Shaping an antibody against a Bacteroidota HMA domain-containing protein

Our target is an HMA domain-containing protein from Bacteroidota: MKQMIINIPDMQSAHCQARVNNAVKEIDGVQIQNVEAGKIAISIASDNTKNEVVKAIEKAGYSVSSESSNNDSDCATGCCNN

Our starting antibody Fv, numbered sequentially along each chain, is: VH: QVQLVQSGAEVKKPGSSVKVSCKASGGSISGFPVSWVRQAPGQGLEWMGWIVAEYDFANYAQKFQGRVIITADESSNTAYMELNSLKSEDTAVYYCAKIDEGEDIDDPDNDFKGLAIWGQGTMVTVSS VL: DIVLTQTPLSLPVSLGDQASISCRSSQSLLYSKGDNLLHWYLQKPGQSPKLLIYKASNRYSGVPDRFSGSGSGTDFTLKISRVEAEDLGVYFCSQDLTSSPITFGAGTKLELK

Computed backbone of the complex, before any changes:
Amino acid sequence: MKQMIINIPDMQSAHCQARVNNAVKEIDGVQIQNVEAGKIAISIASDNTKNEVVKAIEKAGYSVSSESSNNDSDCATGCCNN
Amino acid sequence: QVQLVQSGAEVKKPGSSVKVSCKASGGSISGFPVSWVRQAPGQGLEWMGWIVAEYDFANYAQKFQGRVIITADESSNTAYMELNSLKSEDTAVYYCAKIDEGEDIDDPDNDFKGLAIWGQGTMVTVSS
Amino acid sequence: DIVLTQTPLSLPVSLGDQASISCRSSQSLLYSKGDNLLHWYLQKPGQSPKLLIYKASNRYSGVPDRFSGSGSGTDFTLKISRVEAEDLGVYFCSQDLTSSPITFGAGTKLELK
């Protein structure tokens, strides 16, 4: 299991943290170690699992720092609810 | 506007546990956190933790980690705070509180508008 | 944890006085959207805290306009233009920038001389 921190600047409030936690906890091969404002600490089984995690975060409406360089994010700032 | 009504005062012995309820009316507890804040007699306010009931996701102040359990039951629209291994220094008024979601539930700024809605408080006295 | 330091801890006034309460944060409370996540509460004896000001300067619904908040970053002020008897009690500042923990200042007791 590989440990990593994913930065999610849009995930600041308790509500945003709960939404991201809910999206990530369902992924096989992931253990959530900690969720705090702007960051999620996880243990993952493989690099492919990391990609699933990033996709789930983005599908929930949040941008991952350093993981996406394109301009097509659905949520650019704040806690998205759409 | 949402109202929060808490369970009644309790007198407890050291080493026991207490579970305080916080029932909401006029709105749901589901989408935004319910916080628990305590105040010892003559002292300031101390945040204990919150729960986001929709996702069953709780977070706790480090001081209380391992002793506090915050839960919610959406079907009864009620949040709970359980504090274990009580000591005399746990004598305090315990409050539940939440943001006022206002008219625009989709407003991303709602999460940061402070705690506008408070329960009436529950006095917990820990004495031998 | 973000430490909030309030001054003064006790503020004696006469009714009709202007009052000013300071809150200083150990870290900037400026959020990425330009909001300062600092809030002010009043607690009267035997009552729950009541939100007065959110995000440094916004009056909560029903709060009289004699209350105003100002400041940015680390230094914040609550002002009462003309103190009334109903304004007596303990004032707390609070921050929720980190969301966990939420922290409070120690309080400022506004009381009659």

All the structures and binding effects here come from computation, not measurement.

We begin with two swaps in CDR-H3, H:N110D and H:D111E, where H: and L: mark the antibody's heavy and light chains and bare residues belong to the target. H:N110 has no steady contact, while H:D111 hydrogen-bonds to S13 and rests against S13 and H15. The pair improves predicted affinity and becomes our template, the best design so far. The pose shifts, and H:D110 only grazes T77, but H:E111 lies along S13, A14 and H15 and hydrogen-bonds to the backbone of the latter two. Those residues open a helix, where free backbone NH groups welcome a carboxylate. The longer glutamate probably reaches them better, though we cannot divide the credit between the swaps.

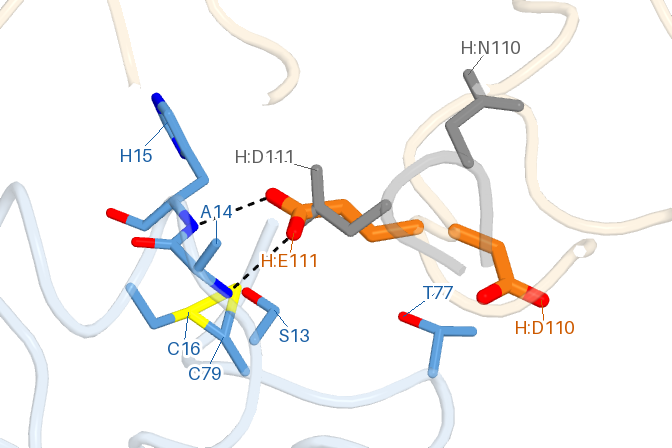
H:D111E and H:N110D near S13, A14, H15 and T77, with old side chains gray, new ones orange and target residues blue. Here and below, any dashes link polar atoms that lie close in one sampled model; only those that persist from model to model count as bonds in the text.

Next comes H:I105T, at a CDR-H3 position with no steady target contact. Here's the deal with this variant: it is predicted to bind about the same, so we keep the template. Threonine finds no partner either, which likely explains why the added polarity matters so little.

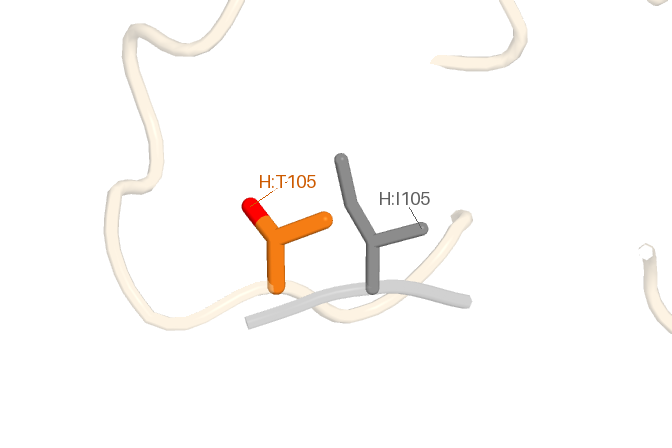
H:I105T, with no target residue close enough to show.

Now take H:E54Y in CDR-H2 with H:D109Q in CDR-H3. The glutamate just brushes H15, and the aspartate has no lasting contact. With both installed, we expect an equivalent binder, and the template stands. Neither new residue engages the target. Nearby, H:G31 gains a backbone hydrogen bond to H15 while H:V52 loses contact with it, perhaps an even trade.

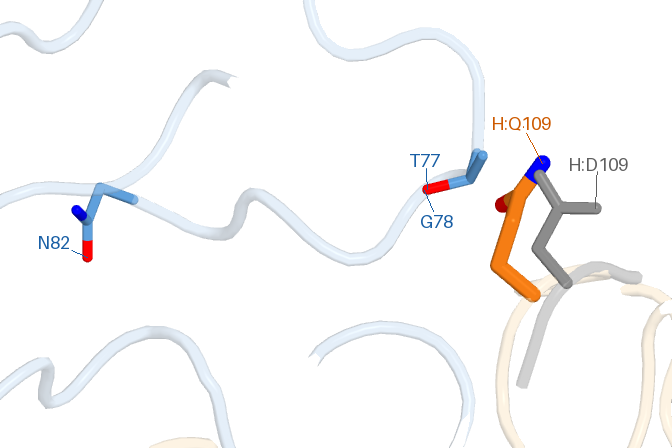
H:D109Q with T77, G78 and N82.

Our next design combines H:F112Y in CDR-H3 with L:S32D in CDR-L1. The phenylalanine sits against Q12 and S13, and the serine skims A76 and T77. Predicted affinity weakens, so we keep neither. In a shifted pose, H:Y112 hydrogen-bonds to the S13 backbone but gives up the packing, L:D32 bonds to N81, and H:E111 bonds to S13. These new bonds may not repay the lost ring contact, since polar groups must shed water to form them.

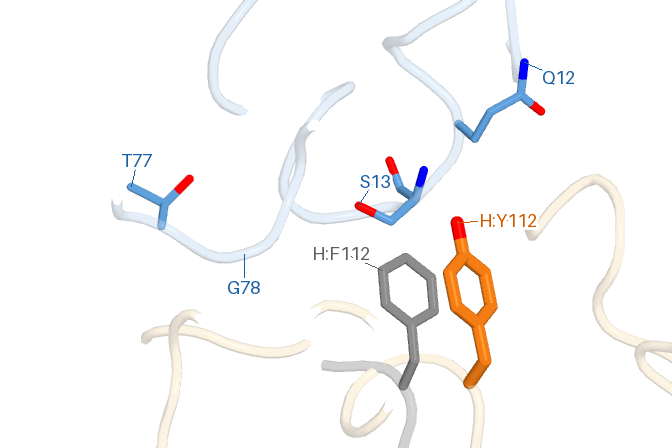
H:F112Y with Q12, S13, T77 and G78.

Over in CDR-L3 we have L:T98R, replacing a threonine that scarcely reaches A37. This variant is predicted to bind better, and it becomes the template. The arginine settles against A37, and its neighbor L:S99 gains contact with S13. Alanine offers no charge to pair with, so the benefit plausibly comes from reach, with arginine's long hydrocarbon stem covering a surface that threonine hardly meets.

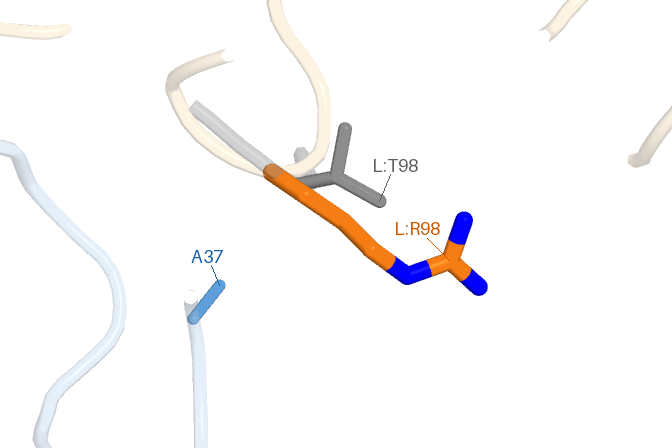
L:T98R beside A37.

One position along is L:S99G. This serine nestles against S13 and A14 and hydrogen-bonds to Q17. With glycine installed, we expect an inferior binder, and the serine stays. Glycine manages only a glancing contact with Q12. Removing the side chain likely costs both the hydrogen bond and the close fit, and may loosen the loop too.

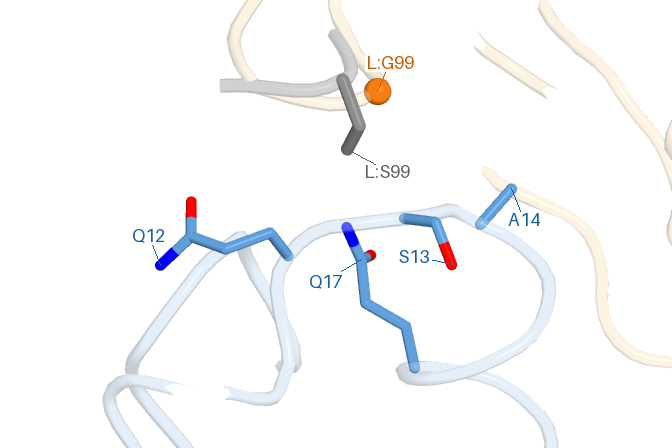
L:S99G with Q12, S13, A14 and Q17.

What about L:S99T, at that same serine touching S13, A14 and Q17? It sharply weakens predicted affinity, and we set it aside. Threonine retains a hydroxyl, yet loses all three contacts and merely brushes A37. H:E111 also loses its packing on H15, and H:F112 and L:Y31 both let go of Q12. Taken with glycine, this suggests a site that needs a hydroxyl but has no room for an extra methyl.

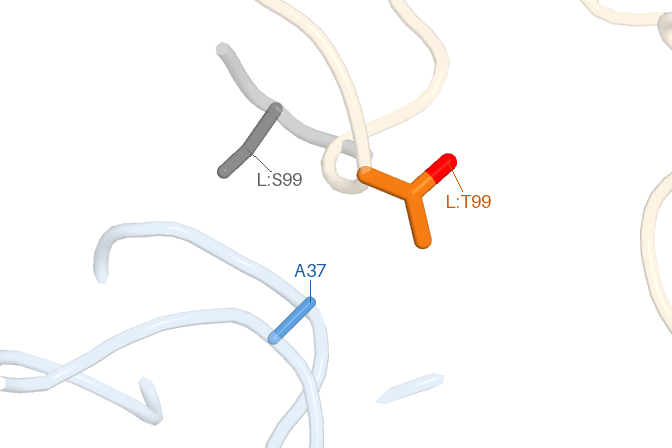
L:S99T near A37, with the old binder overlaid on the new pose.

Now we pair H:G31S in CDR-H1 with H:F112I. The glycine grazes H15, and the phenylalanine lies on Q12 and S13. This variant is predicted to bind far worse, so the template holds. H:S31 still just grazes H15, while H:I112 has no steady contact. The pose moves, and H:E101 takes up bonds to the A14 and H15 backbone as H:E111 leaves S13 and A14. Losing the flat ring may unsettle the loop, though the glycine swap could contribute.

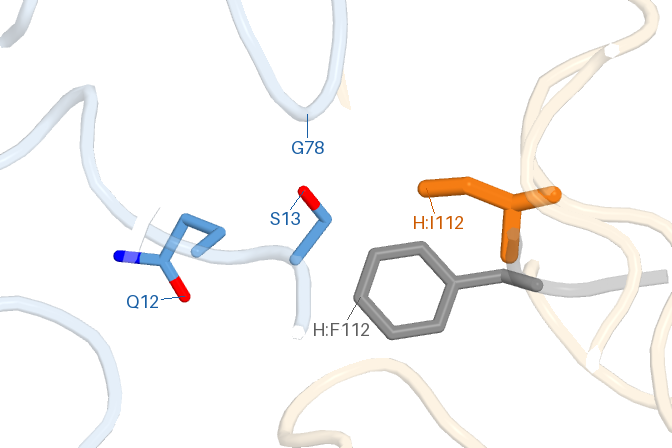
H:F112I with Q12, S13 and G78.

Consider H:F57I together with H:F112L. In CDR-H2, H:F57 spans Q17, A18, N21 and V35, while H:F112 covers Q12 and S13. With these installed, we expect a much poorer binder, and both phenylalanines stay. Isoleucine holds only A18 and N21, and leucine makes no lasting contact. H:W50 picks up Q17, but L:S99 loses S13. Hydrophobicity alone seems insufficient, although we cannot say which ring is missed more.

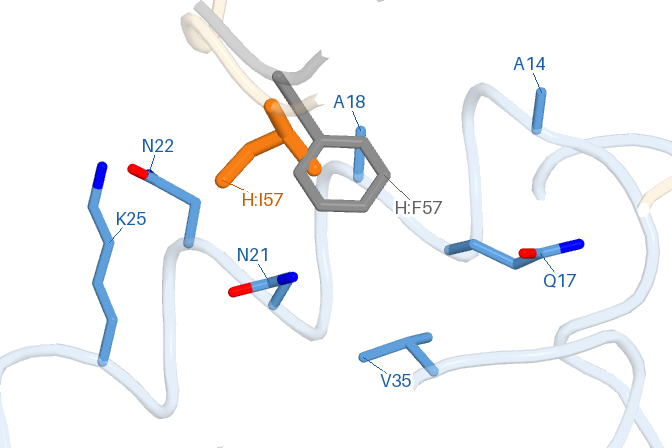
H:F57I among A14, Q17, A18, N21, N22, K25 and V35.

Also in CDR-H2 is H:V52Y, where valine fits against A14, H15 and A18. Predicted affinity falls steeply, so we retain valine. Tyrosine keeps A14 and H15 and even hydrogen-bonds to H15, but it loses A18 and the pose shifts. H:N59 gains a bond to the V35 backbone, while H:P33, H:E111 and H:F112 each lose a contact. The large ring probably pushes the helix out of its seat.

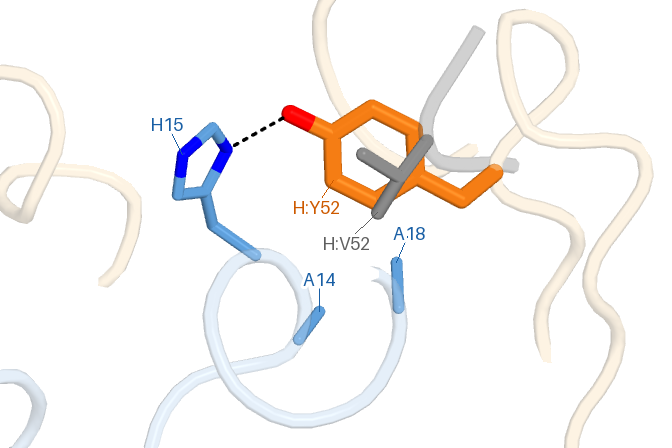
H:V52Y with A14, H15 and A18.

Staying in that loop, we try H:E54T with H:Y55Q. The glutamate lightly touches H15, and the tyrosine lies across A18, R19 and N22. This variant is predicted to bind much worse, and we drop it. H:T54 has no steady partner. H:Q55 keeps A18 and N22 and adds hydrogen bonds to N22, but loses R19, while H:F112 and L:Y31 lose Q12. An aromatic face suits arginine's flat, charged group, so I suspect the missing tyrosine, though neither swap is tested alone.

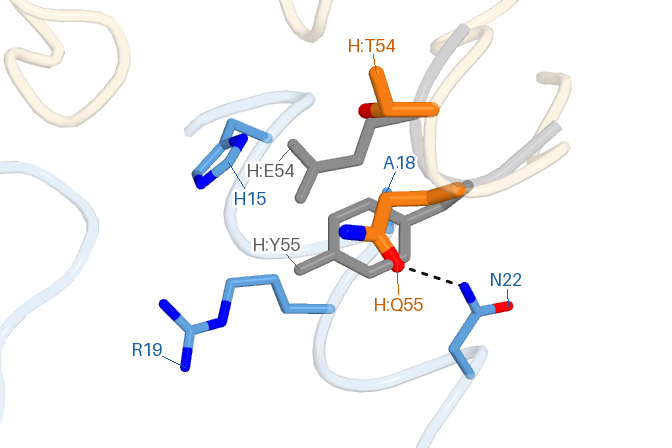
H:Y55Q and H:E54T with H15, A18, R19 and N22.

In CDR-L1, L:Y31H replaces a tyrosine that leans on Q12. With histidine installed, we expect a comparable binder, and the template is unchanged. The smaller ring only skims Q12, so close packing here appears to contribute little.

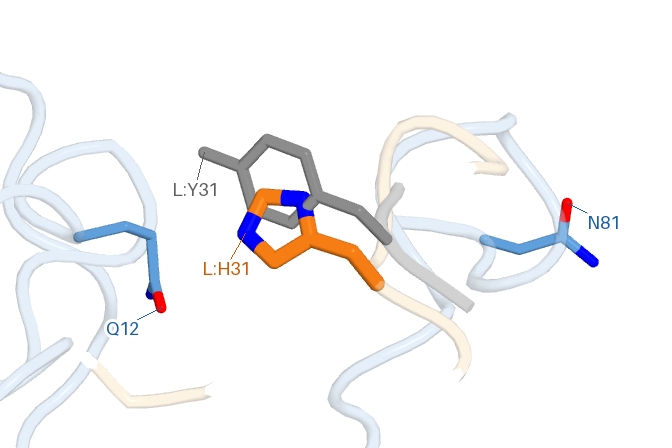
L:Y31H with Q12 and N81.

Now we combine H:F112L with L:Y31E. Both original rings touch Q12, and H:F112 also touches S13. The pair lowers predicted affinity and is not carried forward. Neither replacement holds a steady contact, and H:E111 loses its packing on H15. Since histidine is tolerated at L:31, the missing phenylalanine is a reasonable suspect, but glutamate's charge could matter too.

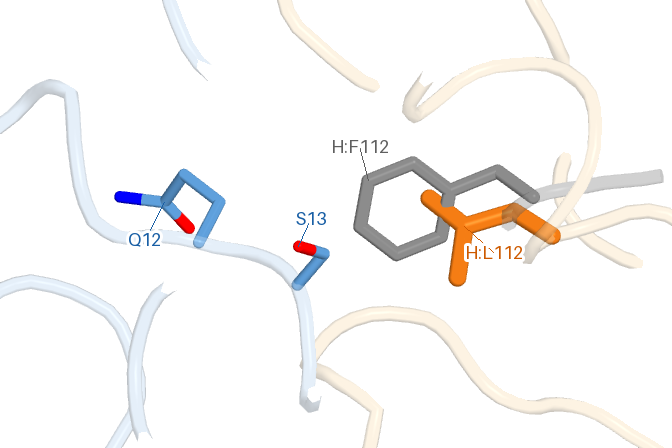
H:F112L with Q12 and S13.

Next is H:F57W, at the ring spanning Q17, A18, N21 and V35. This variant is predicted to bind far worse, so phenylalanine stays. Tryptophan touches the same four residues, and the only contact lost is H:E111 packing on H15. The contacts do not really explain so large a drop.

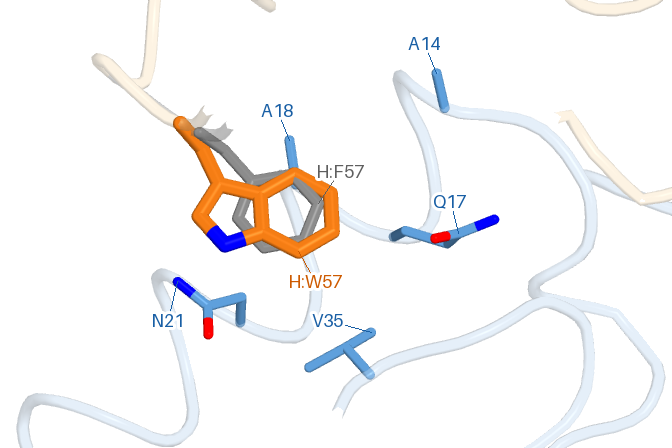
H:F57W with A14, Q17, A18, N21 and V35.

Back in CDR-L1 we have L:S32N, at a serine with no steady contact in the current template. With asparagine installed, we expect a similar binder, and we keep the serine. Asparagine also stays clear of the target, which fits a peripheral position. L:S99 gains a hydrogen bond to the Q12 backbone, with no evident benefit.

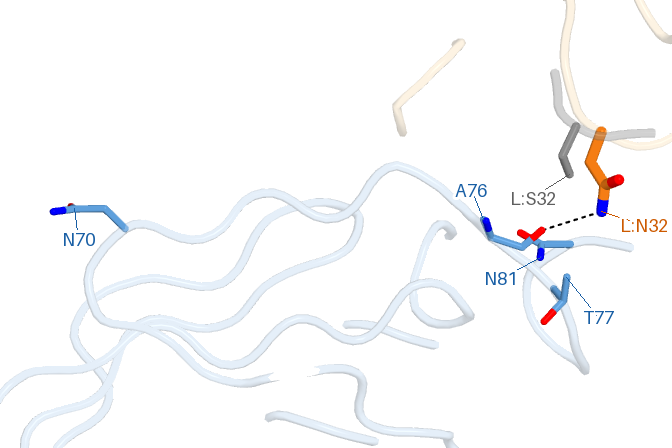
L:S32N with N70, A76, T77 and N81.

Take L:K33A in CDR-L1 with L:R98V. The lysine has no lasting contact, and the arginine rests on A37. Predicted affinity drops heavily, and the template stands. Neither new residue engages the target, and L:S99 loses S13. Valine, like the original threonine, is probably too short, though removing the lysine may add to the cost.

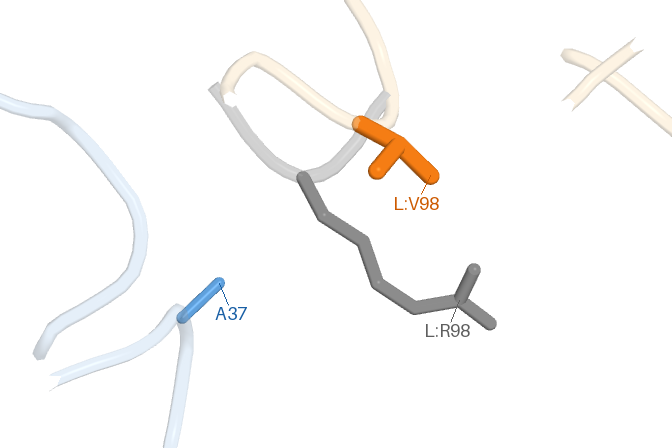
L:R98V beside A37.

Then there is H:G31K with L:R98I, replacing the glycine that grazes H15 and the arginine on A37. This variant is predicted to bind much worse, so we keep neither swap. Lysine only brushes H15, and isoleucine only brushes Q12 and A37. The pose shifts, and L:S99 loses both its S13 contact and its Q17 hydrogen bond. Arginine may help hold that serine in place, but the lysine could also disturb the fit.

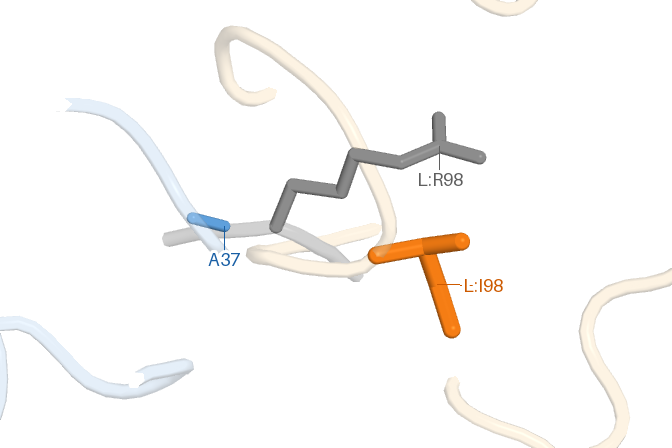
L:R98I beside A37.

Our best design therefore carries H:N110D, H:D111E and L:T98R. It is predicted to bind far better than the starting antibody, with moderate confidence in the modelled interface.

Here is its sequence: VH: QVQLVQSGAEVKKPGSSVKVSCKASGGSISGFPVSWVRQAPGQGLEWMGWIVAEYDFANYAQKFQGRVIITADESSNTAYMELNSLKSEDTAVYYCAKIDEGEDIDDPDDEFKGLAIWGQGTMVTVSS VL: DIVLTQTPLSLPVSLGDQASISCRSSQSLLYSKGDNLLHWYLQKPGQSPKLLIYKASNRYSGVPDRFSGSGSGTDFTLKISRVEAEDLGVYFCSQDLRSSPITFGAGTKLELK

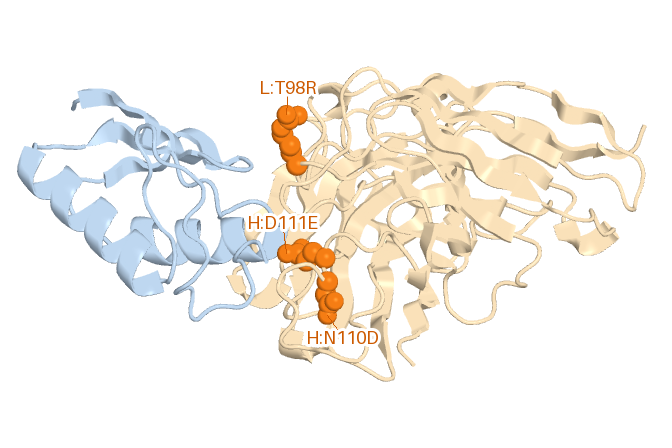
The final complex, with the target pale blue, the binder pale orange and side chains changed from the start shown as orange spheres.

So what does this target want? The predictions favor a close fit around the helix running from A14 through N22 and the loop just before it. At the helix's start, they favor glutamate at H:111, introduced alongside H:D110, reaching the backbone of A14 and H15. H:P33 and H:W50 rest on A14, and compact H:V52 fits against A14, H15 and A18. Aromatic rings cover the broader surfaces: H:Y55 over A18, R19 and N22, H:F57 between the helix and V35, and H:F112 on Q12 and S13, although the evidence for H:Y55 and H:F112 comes only from paired swaps.

From the light chain, the predictions favor a long side chain at L:98 to reach A37, with arginine the best tried, and serine at L:99 to bond with Q17. H:105, L:31 and L:32 each tolerate a modest change. The things to avoid are extra bulk at H:52, H:57 or L:99, removal of the L:99 side chain, short branched residues at L:98, and giving up aromatic packing for a new hydrogen bond.